User: The target is 2-isopropylmalate synthase: MAQTLTLTTVLEPRGPAAAVIFTDEQVAELGAGKKAFPVTVRIGDATLGARLARMGGENLIGFSKAARTTLGVAIGDTVDITIAVDDAPREVEIPPALAEALDADPVAKTAFDALAYSRRKEHARSVADAKKDETRARRVVAVLSALAEK

The starting binder is a nanobody: QVQLQESGGGLVQPGGSLRLSCAASGFTFSPYLSGWVRQAPGEGREWVSAITRNGSLTYYADSVKGRFTIARDNVKNTLYLLMDSLKSDDTAVYYCARIFLRPLTGDSGYDYWGQGTQVTVSS

Computed backbone of the complex, before any changes:
């Protein structure tokens, strides 16, 4: 379930960029306890990915010149903005050798899919970075062994 | 107590064949990845082969690929290594292992391994 917030606000100058500022209450409602997280921003018909974060004592989403061009806005504009938390699962590109091994072992596949994104990415990268077939095989076996220990 | 016992080694001429066995006691192989490593005199341990817990996929070091075949029999709780076309470079003590590699370390990732069985290929 995606959390959203719609508000009318000013695109405030922040150095060479602009920002939309959020209260602590708005961040609490959106973030479900987190204070920084990825979001999708919509103004009118335009959308883009951004990040709500705390900087300099403020909760903000920054808008580069490129982002402002994409959204069709300028610094100082009053905008009707919709913010949706981007909680979609991040995908990891799985090397063929690791994919084959996981497909052959449903228990390992289930354990792998239950890992956090960073752990799945680390395993995939270790296999993908192997330059020799023997090294790749050893790394696939190492991944499967680590998953079996749970 | 957990034990792995390798057998089937011996003296063989170049081009010959041997079949190694690894019997496990005190635990069951079937939930674990298993494999073989070897150690030649004066050298570190070298990974040889691994097999998935259900036997569906097998993996080999480049130095033995095409010549060695790993197999398992989960009913007999036994791991095998069929070695063909043996060369003098294959001379080593051969060990079977449960869970023999870890992500961060090479040889030190083995949890359990046996006493080994000597294979000698005389030229």
């Amino acid at each position: 379930m995606a959390q959203t917030l719609t508000l009318t606000t000013v695109l405030e100058p922040r150095g060479p960029a602009a920002a939309v500022i959020f209260t602590d209450e708005q961040v609490a409602e959106l973030g479900a306890g987190k204070k920084a997280f990825p979001v999708t921003v919509r103004i009118g018909d335009a959308t883009l990915g951004a990040r709500l974060a705390r900087m300099g004592g403020e909760n903000l989403i920054g808008f580069s010149k490129a982002a402002r061009t994409t959204l069709g806005v300028a610094i100082g504009d009053t905008v009707d903005i919709t913010i949706a938390v981007d909680d979609a699962p991040r995908e990891v590109e799985i090397p063929p050798a690791l994919a084959e091994a996981l497909d052959a072992d449903p228990v390992a596949k289930t354990a792998f899919d239950a890992l956090a994104y960073s752990r799945r990415k680390e395993h995939a990268r270790s296999v993908a970075d192997a330059k020799k077939d023997e090294t790749r095989a050893r790394r696939v076996v190492a991944v499967l062994s680590a998953l079996a220990e749970k | 107590q957990v034990q792995l016992q390798e057998s089937g080694g011996g003296l063989v001429q170049p081009g010959g064949s041997l079949r190694l066995s690894c019997a496990a006691s005190g635990f069951t192989f079937s939930p674990y990845l298993s494999g073989w490593v070897r150690q030649a005199p004066g050298e570190g341990r070298e990974w040889v082969s691994a097999i998935t817990r259900n036997g569906s996929l097998t993996y080999y070091a480049d130095s033995v690929k095409g010549r060695f075949t790993i197999a398992r029999d989960n009913v007999k709780n036994t791991l095998y290594l069929l070695m063909d076309s043996l060369k003098s470079d294959d001379t080593a003590v051969y060990y079977c292992a449960r869970i023999f590699l870890r992500p961060l370390t090479g040889d030190s990732g083995y949890d359990y391994w046996g006493q080994g069985t000597q294979v000698t290929v005389s030229s």

Where does it sit?

Expert: It lies mainly along the target helix running through E134, R138, V141 and L144, while its CDR2 loop reaches a neighbouring patch from target E100 to D105. All structures and binding effects here are predictions, not measurements. Numbering is sequential along each chain rather than by an antibody scheme. Each step is compared with the reference, the best design so far.

User: Binder A50 in CDR2 rests against target V141. What does A50I do?

Expert: The variant is expected to be a far weaker binder, so A50 stays. It cannot be placed reliably on the target, perhaps because the space beside V141 fits a methyl group but not a branched side chain.

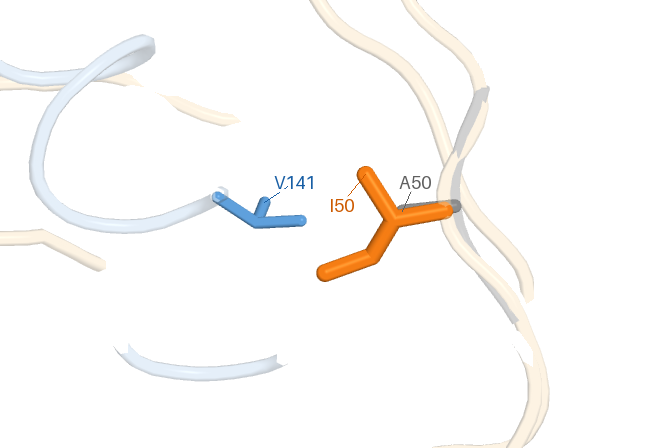
A50I laid onto the earlier pose beside target V141, with the old side chain gray, the new one orange and the target blue. Each close-up shows one of several predicted models, with close polar atoms joined by dashes; a bond that most other predictions lack is treated as absent in the text.

User: What about L33H in CDR1, where the leucine lies against target L144?

Expert: Much weaker binding is expected, and the edit is dropped. No dependable binding position emerges. A polar ring is probably a poor substitute in a contact between two leucines.

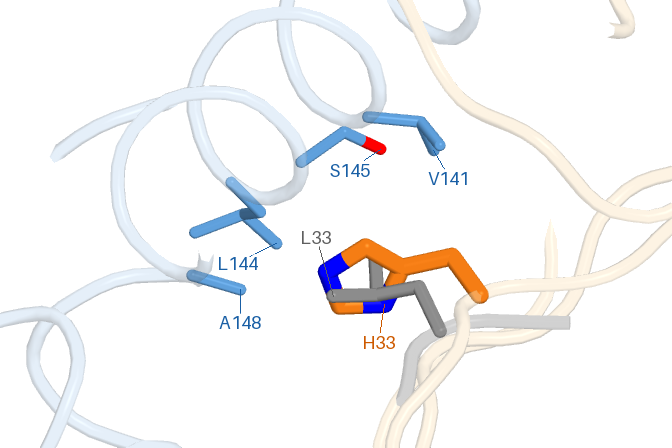
L33H with target V141, L144, S145 and A148.

User: Binder G106 in CDR3 has no consistent target contact. How does G106Q fare?

Expert: It is expected to bind about as well, so the reference stands. The glutamine only grazes target R139, probably too lightly to matter, and binder I99 replaces F100 against target V141.

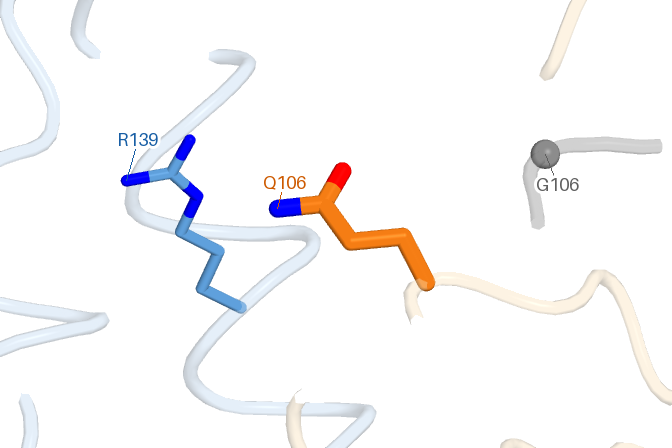
G106Q near target R139, with the old binder laid onto the new pose.

User: Binder S56 in CDR2 just brushes target A104. What happens with S56A?

Expert: Predicted binding hardly moves, and S56 remains. Alanine brushes the same residue, which suggests the hydroxyl contributes little.

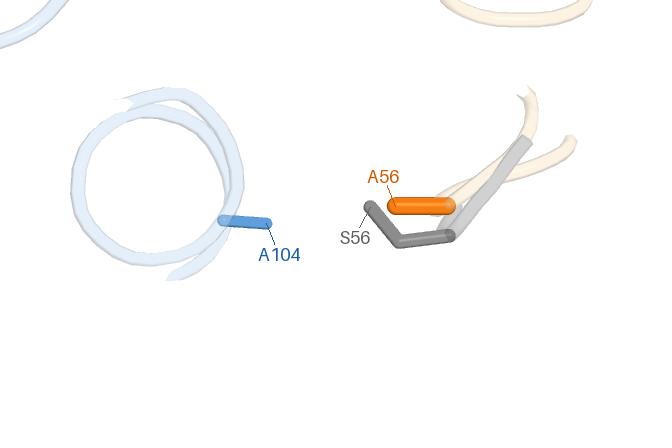
S56A beside target A104.

User: Its neighbour L57 sits against target E100, A101 and A104. And L57F?

Expert: That is expected to be a weaker binder, so leucine stays. The variant's placement is uncertain. A rigid aromatic ring may fit this helix surface less well than leucine does.

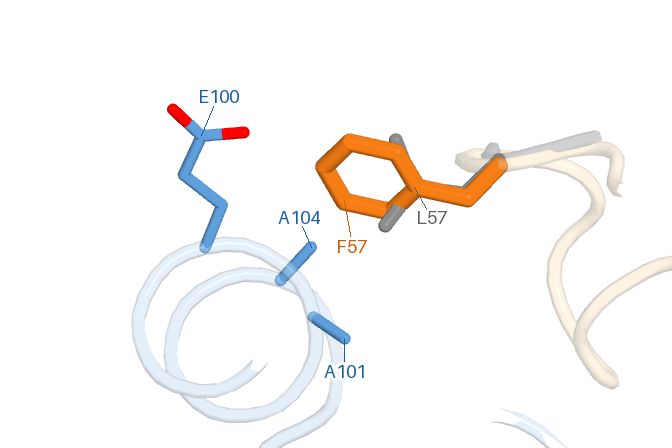
L57F with target E100, A101 and A104.

User: Binder F100 in CDR3 touches target V141. What does F100T give?

Expert: It is expected to be a stronger binder and becomes the reference. The backbones of binder T100 and I99 now hydrogen-bond to target S145. Binder I99 also meets target V141 and binder R53 reaches target A148, though binder L101 leaves target A142. Removing the bulky ring may let the loop's backbone settle against the helix.

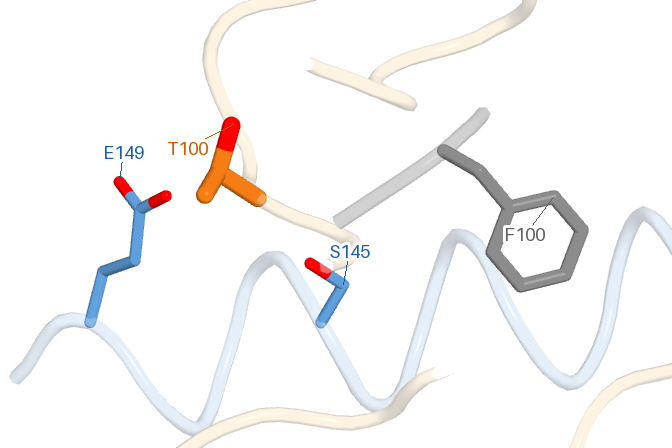
F100T with target S145 and E149, the old binder laid onto the new pose.

User: Neither G106 nor S108 in the binder's CDR3 holds a lasting target contact. What about G106Y with S108I?

Expert: Together they are expected to make a stronger binder, and both join the reference. The tyrosine lies against target E122, H123, S126 and V143, with a hydrogen bond to H123, while the isoleucine covers target R138 and V141. Binder L101 regains target A142, and binder I99 loses its bond to target S145. The larger side chains probably bury more surface, but this step cannot divide the credit.

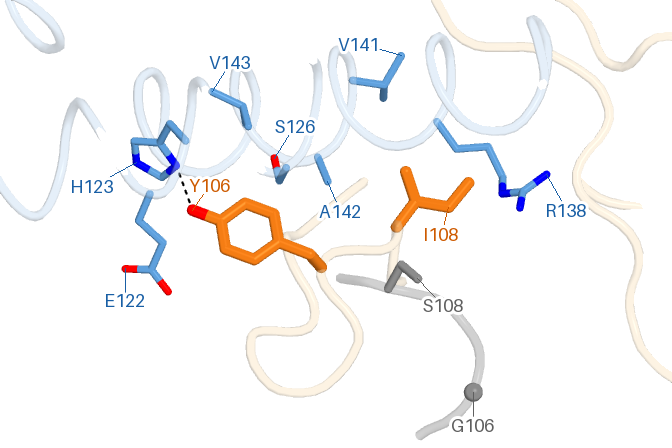
G106Y and S108I with target E122, H123, S126, R138, V141, A142 and V143, the old binder laid onto the new pose.

User: Binder L101 now touches target A142 and A146, and its backbone bonds to S145. How does L101Y compare?

Expert: No real change in binding is expected, so L101 stays. The ring contacts target H123, A142, S145 and A146, but binder Y106 loses its hold on target H123 and V143. The two tyrosines may compete for one patch.

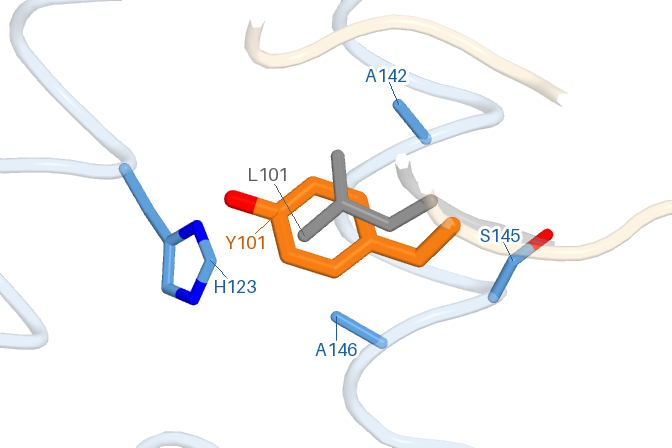
L101Y with target H123, A142, S145 and A146.

User: Binder Y59 in CDR2 covers target A137, V140 and V141. What does Y59F do?

Expert: It is expected to be an equally good binder, and the reference keeps tyrosine. Phenylalanine covers the same nonpolar residues, although binder L57 slips off target E100. The hydroxyl appears dispensable.

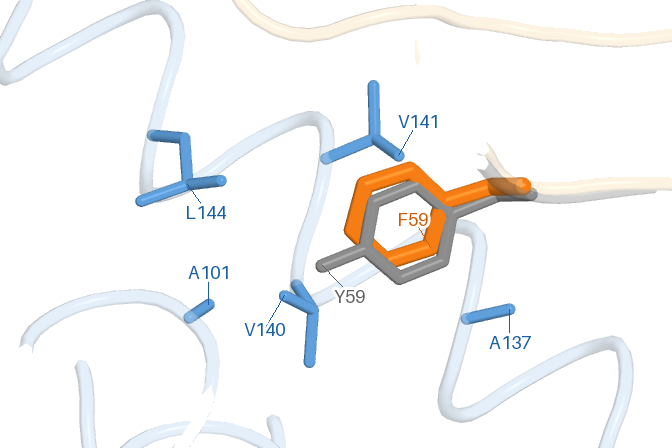
Y59F with target A101, A137, V140, V141 and L144.

User: And Y106P, replacing the tyrosine that meets target E122, H123, S126 and V143?

Expert: Predicted binding is about level, so Y106 remains. Proline only skims target R139 and A142. The loop trades contacts: binder I99 and L101 give up some along the target helix, while L101 and P103 reach target A148 and A146, respectively. Either this compensates, or binder I108 supplies much of the earlier pair's benefit.

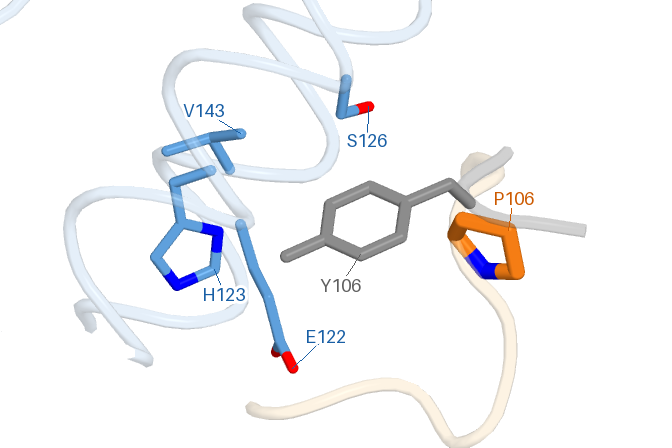
Y106P with target E122, H123, S126 and V143.

User: Back at binder Y59, over target A137, V140 and V141, what about Y59L?

Expert: A far weaker binder is expected, with no trustworthy placement, and the edit is discarded. Since phenylalanine is tolerated, the patch seems to need the breadth of an aromatic ring, beyond hydrophobicity alone.

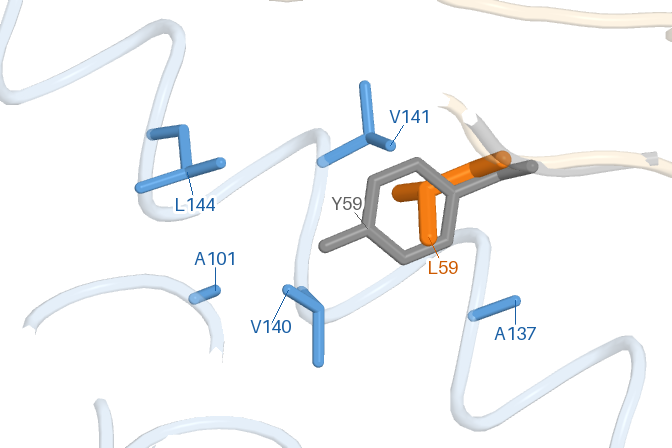
Y59L with target A101, A137, V140, V141 and L144.

User: Binder R53 forms a salt bridge with target D105 and touches A148, while binder I99 rests on target V141. What do R53E and I99D do together?

Expert: The pair is expected to weaken binding sharply, and neither is kept. The bound arrangement is unresolved. Glutamate would face a like charge and aspartate would bring a charge against valine, so either could be responsible.

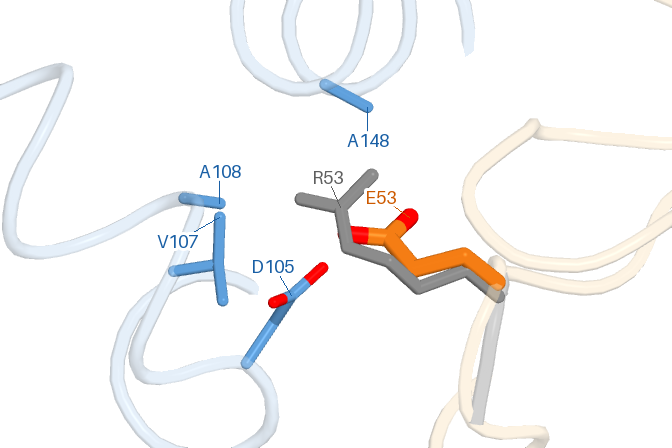
R53E laid onto the earlier pose, with target D105, V107, A108 and A148.

User: Binder Y32 in CDR1 grazes target E149. What if Y32R accompanies Y59L, which replaces the ring over target A137, V140 and V141?

Expert: This is expected to be a much weaker binder, again without a reliable placement, so the reference holds. Y59L alone causes a large predicted loss. Y32R does not rescue it, and its own effect is unknown.

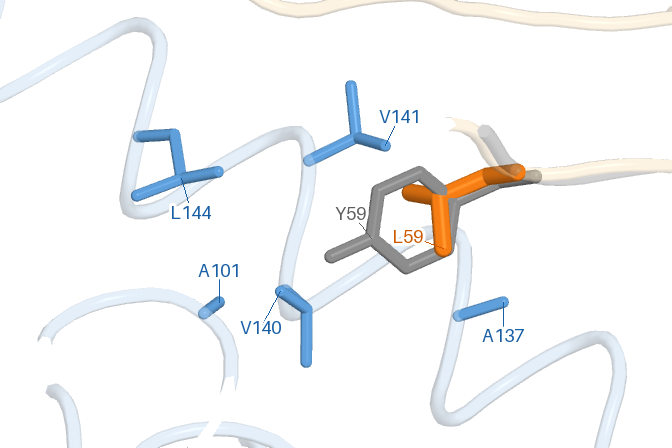
Y59L in the paired edit, with target A101, A137, V140, V141 and L144.

User: What about R53Y, at the arginine that pairs with target D105 and touches A148?

Expert: Binding is expected to be far weaker, so arginine stays. Tyrosine still touches target D105 but cannot form the salt bridge. Binder N54 also loses its hydrogen bond to the backbone of target A104, and binder L57 leaves target E100. The charge pair probably anchors this stretch of CDR2.

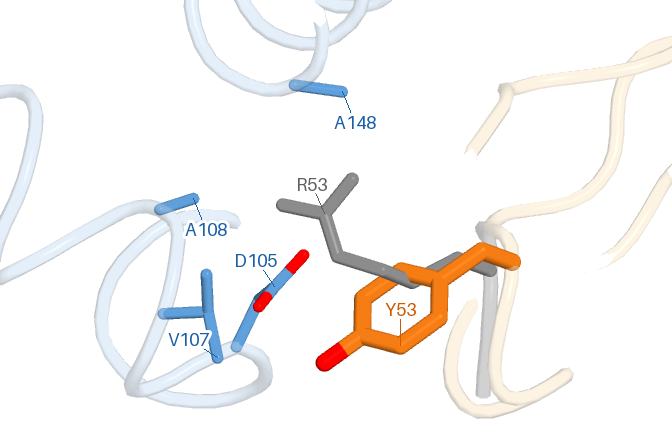
R53Y with target D105, V107, A108 and A148.

User: Binder S34 in CDR1 makes no regular contact with the target. How does S34M fare?

Expert: It is expected to be a stronger binder and becomes the reference. Methionine makes no regular contact either. Binder Y106 shifts its hydrogen bond from target H123 to E122 and leaves V143. These contacts do not explain the gain, though better packing within the nanobody is one possibility.

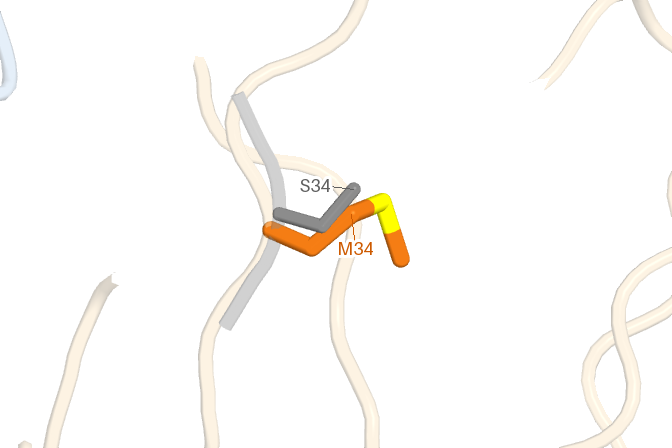
S34M, with no target residue close enough to be drawn.

User: Binder L101 still meets target A142 and A146, with its backbone bond to S145. And L101I?

Expert: The two are expected to bind similarly, so leucine remains. Isoleucine preserves those contacts, and binder T100 gains a backbone bond to target S145. The position seems tolerant of side-chain shape.

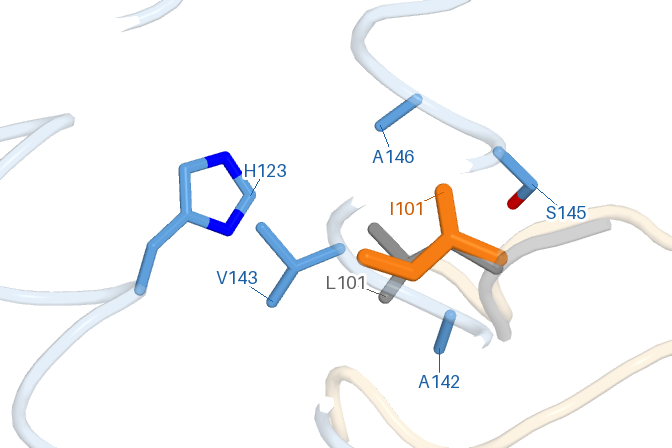
L101I with target H123, A142, V143, S145 and A146, the old binder laid onto the new pose.

User: Binder I108 lies against target R138 and V141. What does I108W do?

Expert: The result is expected to be a far weaker binder and is set aside. Tryptophan touches the same residues, so the contacts do not account for the loss. Its bulk may strain the fit.

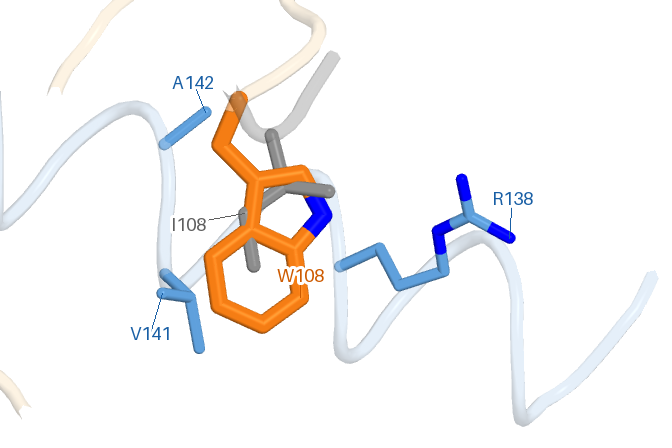
I108W with target R138, V141 and A142.

User: Binder Y106 bonds to target E122 and touches H123 and S126, while binder I108 covers target R138 and V141. What about Y106I with I108L?

Expert: Expected binding is essentially unchanged, and the reference stands. Isoleucine meets target S126 and R139, and leucine covers target R138, V141 and A142. Binder L101 loses its contacts, while gains include a salt bridge from binder R102 to target E149. These exchanges may roughly cancel.

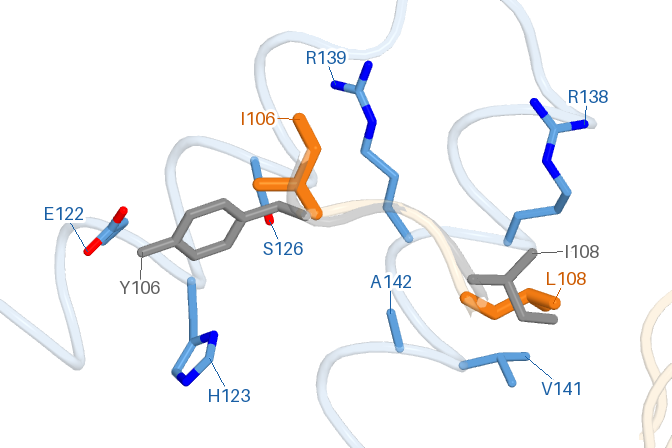
Y106I and I108L with target E122, H123, S126, R138, R139, V141 and A142.

User: Which design is best overall?

Expert: The one carrying S34M, F100T, G106Y and S108I. It is expected to be a far stronger binder than the start, and its interface is modelled with confidence.

Its sequence is: QVQLQESGGGLVQPGGSLRLSCAASGFTFSPYLMGWVRQAPGEGREWVSAITRNGSLTYYADSVKGRFTIARDNVKNTLYLLMDSLKSDDTAVYYCARITLRPLTYDIGYDYWGQGTQVTVSS

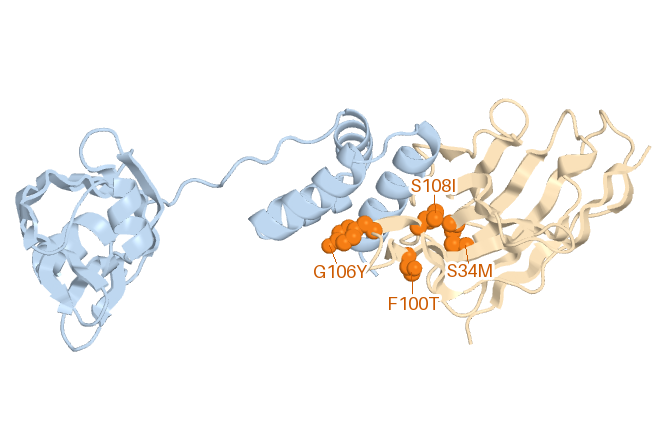
The whole final complex, with the target pale blue, the binder pale orange and side chains that differ from the start as orange spheres.

User: What does this target want from a binder?

Expert: The predictions favor closely fitted nonpolar side chains around target V141 and L144. On the binder, that means leucine at 33, a small alanine at 50, tyrosine or phenylalanine at 59, and a medium aliphatic residue at 108, with I99 alongside. On the neighbouring patch, they favor binder R53 paired with target D105, and leucine at binder position 57.

They also prefer threonine to phenylalanine at binder position 100, apparently helping the CDR3 backbone reach target S145, and methionine to serine at binder position 34, for reasons that remain unclear. Binder positions 56, 101 and 106 accept the alternatives tried.

The predictions argue against extra bulk at binder positions 50 and 57, tryptophan at 108, histidine at 33, leucine at 59 and losing the positive charge at 53. Aspartate at 99 is suspect too, though it appears only alongside R53E.